Designing a nanobody against a protein acetyllysine N-acetyltransferase

The target is a protein acetyllysine N-acetyltransferase from Pseudomonadota.

Target sequence: MFDMSQFRRIVVLTGAGISAESGLSTFRDGGGLWDNHRIDEVATPEAFDLNPDLVQRFYNQRRRAATKAQPNAAHLCLAQVEPQCEHWTLVSQNVDDLHQRAGSQHVLSMHGQLDQYLCVNCHKEGNITGELSTQDVCPHCHKVATLRPRIVWFGEMPLYLDDIMTNLMACDLFVAIGTSGTVYPAAGFVEIAKRNKAHTVMLNLDGTDNLLFDKTITGQASQIVPAYFYDELGFKR

Starting nanobody, numbered sequentially along the chain: QVQLVESGGGLVQAEGSLRLSCLVSGDTSGYLFMGWYRQAPGKQREFVARIFGDGSTEYADSVRGRFTISKDNSKKTLYLQMGSLQPEDTAVYYCRLMAFGDYWGQGTQVTVSS

Here is the predicted structure of the unmutated complex.
């Protein structure tokens, strides 16, 4: 049962706005702060080198908050739509697991995930079931103090770039949800989708000045995402 | 952290050529694309050419066949080779890097006289 709507190949980008409605802190551009920490204190490789205990405590706190948060109606809607679409690509800027917990099966977490670690010595990855510390031993190479959050920090390469670009060039609908349309990554994604003749839609609390979006709907993601996908596009609840 | 500096602009006669350079400083190991944009007086900034992380390229219709984008990773430099220049190519040309961040250079003026 494919093609419940006029769009067959859909790319969705979600940002901080969808997670904020589930109670998670949001990144703020205006002072470079994330949950009362400067970005250069907690979200760069240099910050981790200078103060690894602070960085581990920051991400442990974010991980605990994400575990307590619940998916909202926007997460649930996107998960429900996925099996009804012939080609569905969900790209999340967020590092929480709310899309997955809502039932989304294929999520491209372009900035990594709070619940995963990376060993800086052997480069193997794994799941975090509690906290990370500077005293942890890598279960793969057995070296101490080599585990970091599997989070893409400023200056590092985003994940899944080839898959993301391939799907943006092929989609007939691009939807950005809960993110600014005038900055990375939405500003770049919409350019690629639009030049490849996709219909482009912004669903966000605030509007956008980016004219490359053919349509903008303003409101809370938990309200406007179900209204768009179920009521306007006709996907089944 | 990331800075982009354009050079190579100037005054050139119609049918002439110029090569623009964009030197990238800072960590640029990963990117969605790098590209060139231009803005003529009184007009909106427009896409000219871009190169993706896998080396593939895309061009605006107005420059296809006349301009060539390329990158030298060892020199951390993006190039735009512009040939068969016409007066309508007159603009400020901007280098852009779309990575973890959206970075723009200061622009370099290209003026094509008739």
């Amino acid at each position: 049962m494919f093609d419940m709507s006029q769009f067959r190949r859909i790319v969705v980008l979600t940002g901080a706005g969808i997670s904020a409605e589930s109670g998670l802190s949001t990144f703020r551009d205006g002072g470079g702060l994330w949950d009362n920490h400067r970005i250069d204190e907690v979200a760069t490789p240099e910050a981790f080198d200078l103060n690894p205990d602070l960085v581990q405590r920051f991400y442990n706190q974010r991980r605990r908050a994400a575990t307590k948060a619940q998916p909202n109606a926007a997460h649930l809607c996107l998960a429900q739509v996925e099996p009804q679409c012939e080609h569905w690509t969900l790209v999340s800027q967020n590092v929480d697991d709310l899309h997955q917990r809502a039932g989304s099966q294929h999520v491209l977490s372009m900035h990594g995930q709070l619940d995963q670690y990376l060993c800086v010595n052997c480069h193997k990855e794994g799941n975090i079931t509690g906290e990370l510390s500077t005293q942890d031993v890598c279960p793969h190479c057995h070296k101490v103090a080599t585990l970091r959050p599997r989070i893409v920090w400023f200056g590092e390469m985003p994940l899944y770039l080839d898959d993301i670009m391939t799907n943006l060039m092929a989609c007939d609908l691009f939807v950005a949800i809960g993110t600014s349309g005038t900055v990375y990554p939405a500003a770049g994604f919409v350019e690629i989708a639009k030049r490849n003749k996709a219909h482009t839609v912004m669903l966000n609390l605030d509007g956008t000045d980016n004219l490359l979006f053919d349509k903008t709907i303003t409101g809370q993601a938990s309200q406007i995402v179900p209204a768009y996908f179920y009521d306007e596009l006709g996907f089944k609840r | 952290q990331v800075q982009l500096v354009e050079s190579g602009g100037g005054l050139v006669q119609a049918e002439g050529s110029l090569r623009l350079s964009c030197l990238v400083s800072g960590d640029t190991s990963g990117y969605l694309f790098m590209g060139w944009y231009r803005q003529a007086p009184g007009k909106q900034r427009e896409f000219v050419a871009r190169i993706f992380g896998d080396g593939s390229t895309e061009y605006a219709d107005s420059v296809r066949g006349r301009f060539t984008i390329s990158k030298d990773n060892s020199k951390k430099t993006l190039y735009l080779q512009m040939g068969s220049l016409q007066p309508e190519d007159t603009a400020v040309y901007y280098c852009r890097l779309m990575a973890f961040g959206d970075y723009w250079g200061q622009g370099t003026q290209v003026t094509v006289s008739s």

All structures and effects described here come from computation, not from experiment.

Design 1. What do G30F, F52Y, D54N and F100E do to the starting nanobody?

Prediction: Predicted binding is stronger. In CDR1, Gly30 only brushes target Met157, whereas Phe30 lies against Met157, Pro158 and Tyr184, plausibly burying more nonpolar surface. In CDR2, Tyr52 keeps the contacts with target Met165, Met169 and Ile192, and Asn54 just reaches Met169. In CDR3, Glu100 gives up most of the old ring's packing but still meets target Phe154 and hydrogen-bonds to the Gly155 backbone. All four mutations enter the running best and share the credit.

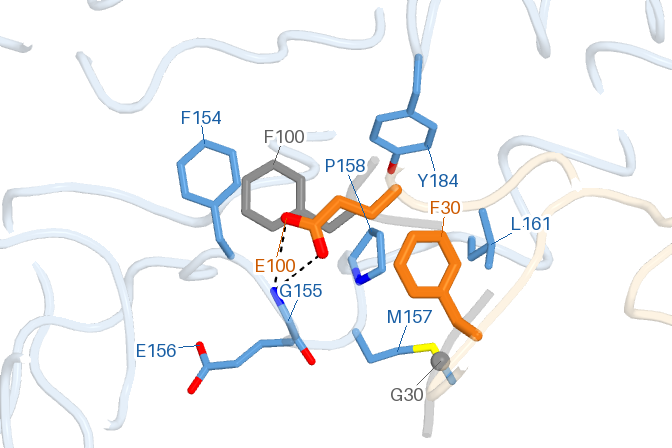
F100E and G30F near target Phe154, Gly155, Met157 and Tyr184, with old side chains gray, new ones orange and target residues blue. Throughout, dashed lines are the polar contacts of just the one model drawn; some don't hold up in repeat predictions, and the text doesn't count them.

Design 2. How does the running best respond to Y31S, Y52W and R96V?

Prediction: Predicted affinity falls sharply, and no reliable complex emerges. Binder Tyr31 only grazes target Leu161, but Arg96 forms a salt bridge with target Glu191 that valine cannot make. That loss may matter, as may tryptophan's bulk at position 52.

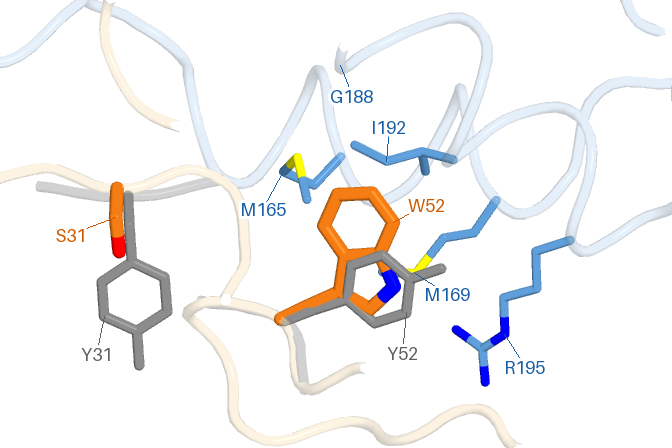
Y52W and Y31S, overlaid on the earlier pose, with target Met165, Met169 and Ile192.

Design 3. What follows from F30V alone?

Prediction: Predicted binding is weaker, so Phe30 stays. Valine touches target Met157 and Leu161 but loses Pro158 and Tyr184, and a new backbone hydrogen bond between binder Ala99 and target Tyr184 does not compensate. The ring probably spans this nonpolar patch better than a short, branched side chain.

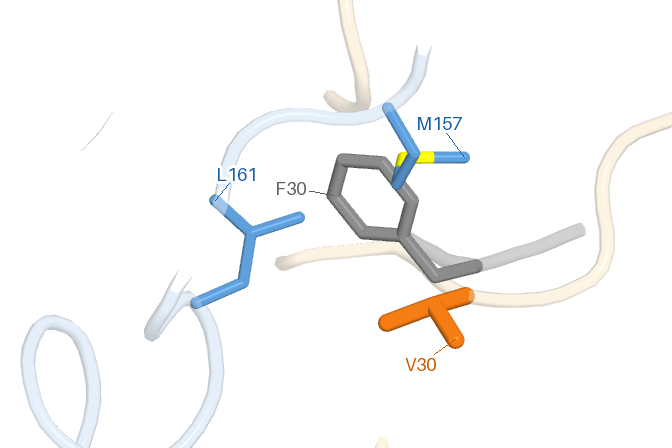
F30V beside target Met157 and Leu161, with the old binder overlaid on the new pose.

Design 4. What happens with F33Y, Y52F and E100H?

Prediction: The combination is predicted to be very damaging, and the binder's placement becomes uncertain. In the running best, Phe33 rests on target Gly188, Glu191 and Ile192, where an added hydroxyl may not fit. Histidine might also lose the bond from Glu100 to target Gly155. Phe52 already fits in the starting nanobody, making it a less likely cause.

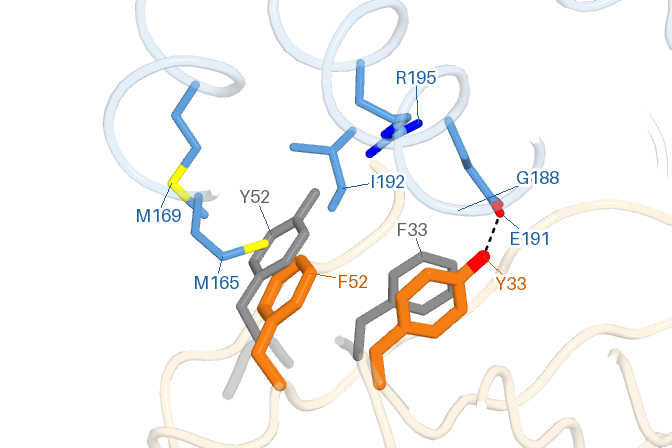
Y52F and F33Y with target Met165, Met169, Glu191 and Ile192.

Design 5. Does E58D, in CDR2, make a difference?

Prediction: Predicted affinity rises, and Asp58 joins the running best. Glu58 merely lies against target Arg195, while Asp58 forms a salt bridge with it. Glutamate makes that bridge in the starting nanobody, so the shorter acid probably just positions its charge better in the present setting. The gain comes despite binder Leu32 losing contact with target Leu161 and Met165.

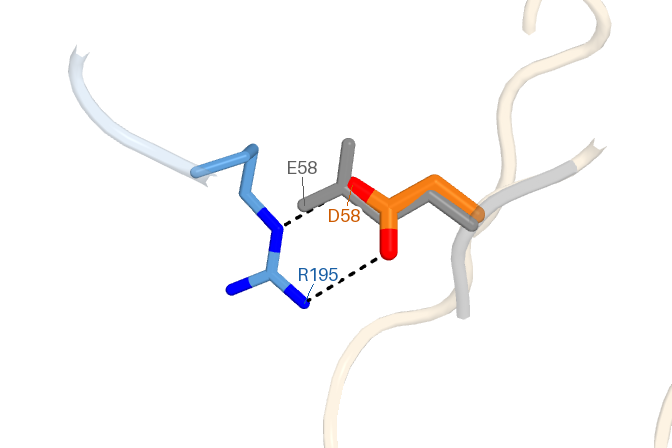
E58D beside target Arg195.

Design 6. What is the effect of G53I, Y59W and M98E?

Prediction: The set is predicted to be advantageous and is carried forward. Unlike glycine, Ile53 lightly touches target Met157, Leu161, Asp162 and Met165. Trp59 preserves the backbone hydrogen bond to target Arg195. Glu98 keeps target Gly188 but drops methionine's contacts with Tyr184 and Ala187. Meanwhile, binder Leu32 and Asn54 settle against target Met165, and Ser56 against target Met169. Better coverage of these methionines may explain the gain, though no single mutation can be credited.

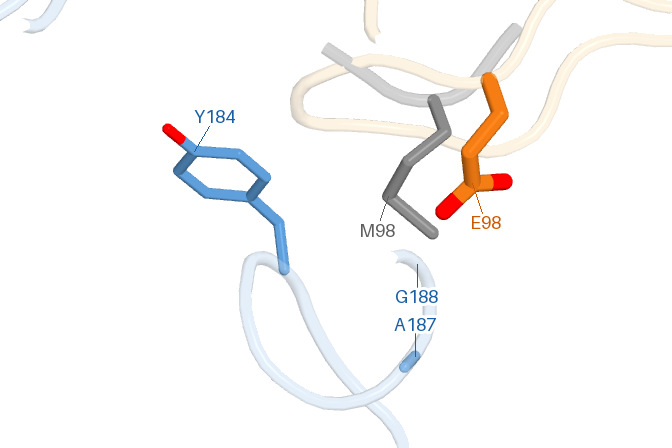
M98E with target Tyr184, Ala187 and Gly188.

Design 7. How do F30Y, I53N and N54D fare?

Prediction: Predicted binding is much weaker, with no dependable model of the complex. All three add polarity or charge near nonpolar surface: Phe30 covers target Met157, Pro158, Leu161 and Tyr184, while Ile53 and Asn54 border target Met165. Stripping water from the new groups may be too costly.

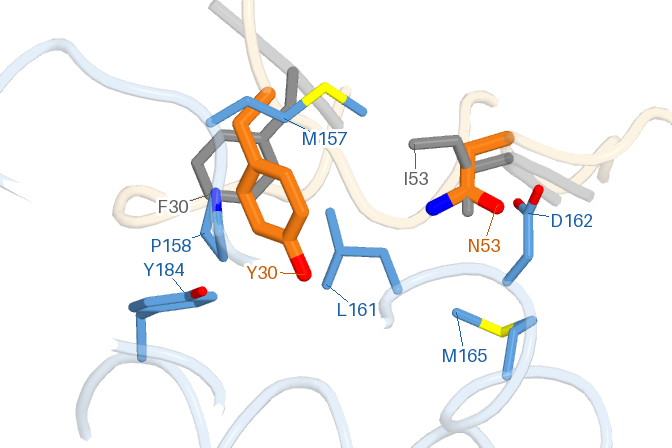
F30Y and I53N, overlaid on the earlier pose, with target Met157, Leu161, Met165 and Tyr184.

Design 8. What comes of L32F, F33L and R50L?

Prediction: Predicted affinity falls steeply. Phe32 keeps target Met165 and Phe189, trading Tyr184 and Gly188 for Leu161. Leu33 makes no lasting contact where Phe33 meets target Glu191 and Ile192. Leu50 touches target Arg195 but forfeits arginine's salt bridge to Glu191. Binder Trp59 also loses its backbone hydrogen bond, and Glu98 approaches the like charge of target Glu191. These costs apparently outweigh new hydrogen bonds from binder Tyr37 and Glu98.

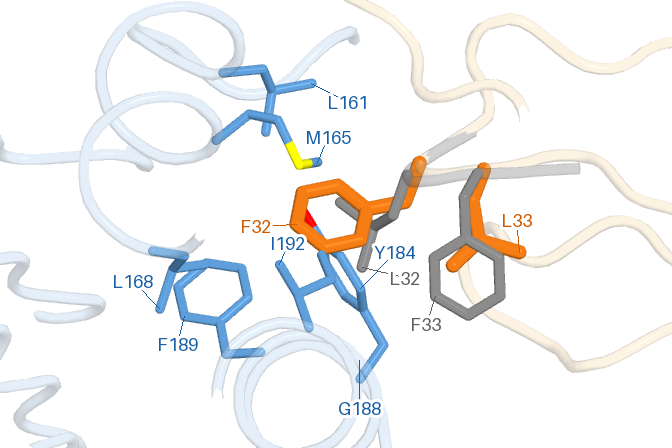
L32F and F33L with target Leu161, Met165, Phe189 and Ile192.

Design 9. What does N54L do by itself?

Prediction: This mutation is predicted to be highly damaging, and the binder cannot be placed with confidence. Asn54 lies against target Met165, which would seem a natural partner for leucine, so that contact does not explain the result. The CDR2 loop may depend on asparagine's polarity or backbone preferences.

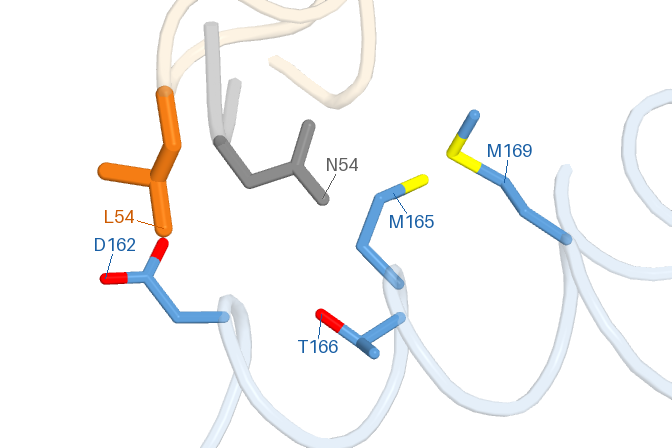
N54L, overlaid on the earlier pose, with target Asp162, Met165, Thr166 and Met169.

Design 10. Where do F33N, Y52Q and N54I lead?

Prediction: Predicted binding is far weaker, and the new contacts are uncertain. Binder Phe33 and Tyr52 both cover target Ile192, with Tyr52 extending to Met165 and Met169. Smaller polar amides probably cannot replace those rings, and the asparagine at position 54 is lost as well.

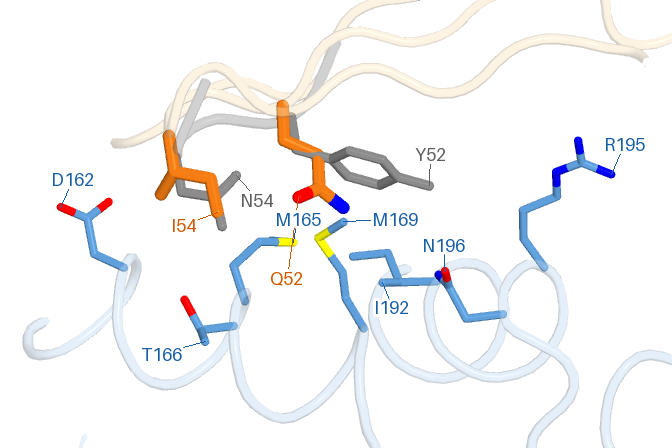
N54I and Y52Q, overlaid on the earlier pose, with target Met165, Met169 and Ile192.

Design 11. What about F33A, R50H, Y52Q and D58Q?

Prediction: Predicted affinity falls a long way, leaving no trustworthy bound structure. The same two rings disappear, along with the charged side chains that pair binder Arg50 with target Glu191 and binder Asp58 with target Arg195. Packing and charge pairing probably both suffer.

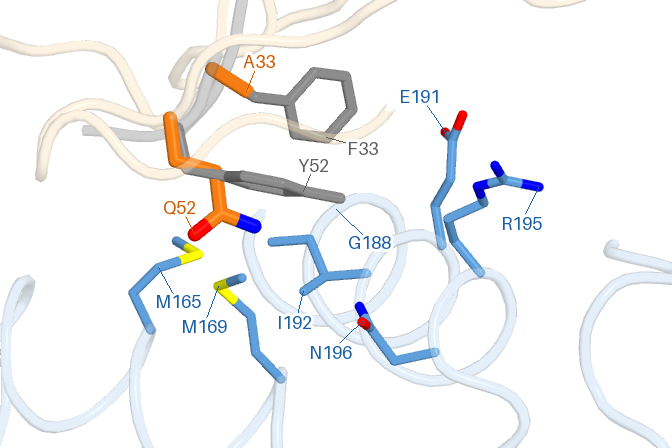
Y52Q and F33A, overlaid on the earlier pose, with target Met165, Met169, Glu191 and Ile192.

Design 12. What if N54D, W59Y and E98M restore three starting residues?

Prediction: Predicted binding is weaker. Met98 regains target Ala187 and Tyr59 keeps the backbone bond to target Arg195, but Asp54 loses its hold on target Met165. Binder Ser56 and Glu100 part from target Met169 and Tyr184, respectively, while binder Arg50 and Arg64 now sit near the positive charge of Arg195. Lost packing and repulsion are both plausible causes, and the running best is unchanged.

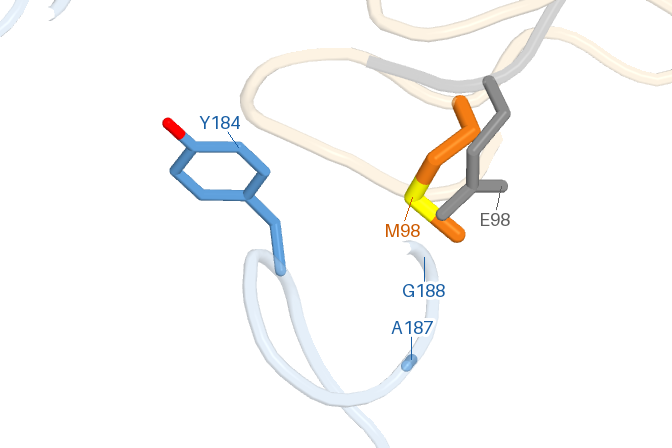
E98M with target Tyr184, Ala187 and Gly188.

Design 13. How do S29D, F30W, N54Y and D58E affect the complex?

Prediction: Together they are predicted to be severely damaging, with no convincing docked arrangement. Ser29 skims target Gly155, Glu156 and Met157, so aspartate could be repelled by Glu156. Larger side chains at binder positions 30 and 54 may crowd the existing contacts, and D58E undoes an earlier gain.

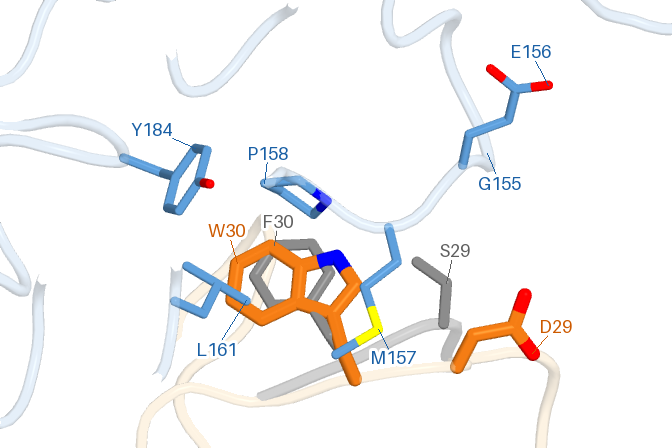
F30W and S29D, overlaid on the earlier pose, with target Glu156, Met157, Pro158 and Tyr184.

Design 14. What results from S29K, L32Y and F33Y, all in CDR1?

Prediction: Predicted affinity falls greatly, and no binding position is well defined. In the running best, Leu32 nestles among target Met165, Tyr184, Gly188 and Phe189, with Phe33 alongside on target Ile192. Two tyrosines may bring more bulk and polarity than this surface accepts. The part played by Lys29 cannot be separated out.

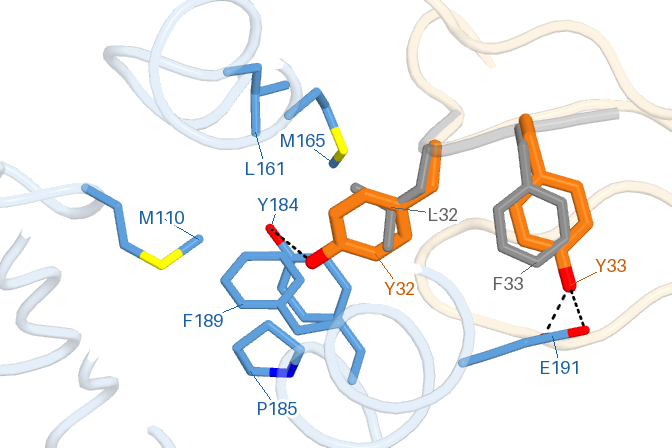
L32Y and F33Y with target Met165, Tyr184, Phe189 and Glu191.

Design 15. What do L32I, Y52F, N54D and E100F produce?

Prediction: Predicted binding is much weaker, and the complex is too uncertain to read. Three mutations restore starting residues, including Phe100 where Glu100 now touches target Tyr184. Only Ile32 is new, and its different branching may fit poorly by target Met165 and Phe189. Losing Asn54 could also contribute.

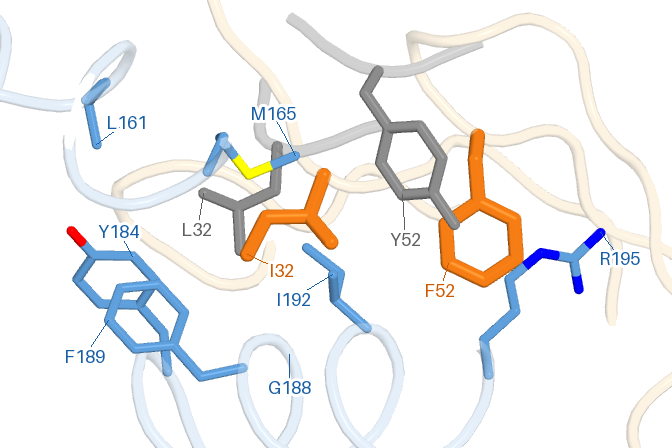
L32I and Y52F with target Met165, Tyr184, Phe189 and Ile192.

The overall best is design 6, which carries G30F, F52Y, G53I, D54N, E58D, Y59W, M98E and F100E. Its predicted binding is far stronger than that of the starting nanobody, with moderate confidence in the modelled interface.

Final sequence: QVQLVESGGGLVQAEGSLRLSCLVSGDTSFYLFMGWYRQAPGKQREFVARIYINGSTDWADSVRGRFTISKDNSKKTLYLQMGSLQPEDTAVYYCRLEAEGDYWGQGTQVTVSS

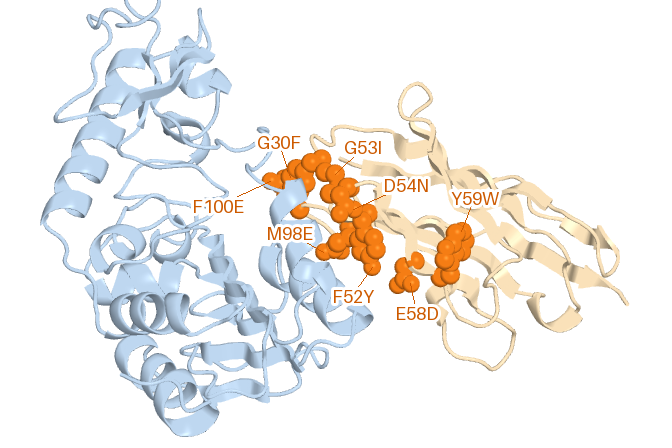
The whole final complex, with the target pale blue, the binder pale orange and side chains that differ from the start as orange spheres.

For this target, the predictions favor broad nonpolar packing backed by paired charges. They favor phenylalanine at binder position 30 over target Met157, Pro158 and Tyr184, leucine at 32 against Met165 and Phe189, and aromatic rings at 33 and 52 around Ile192. Binder Arg50 and Arg96 pair with target Glu191, while Asp58 pairs with target Arg195, which binder Phe47 and Trp59 also contact. Small polar Asn54 and Ser56 border target Met165 and Met169.

Single mutations support Phe30 over valine, Asp58 over glutamate and Asn54 over leucine; the other preferences rest on grouped mutations and modelled contacts. The predictions disfavor removing the salt bridges, shrinking the rings at 30, 33 and 52, adding bulk or hydroxyls at 30, 32 and 33, and putting a hydrophobic or acidic side chain at 54.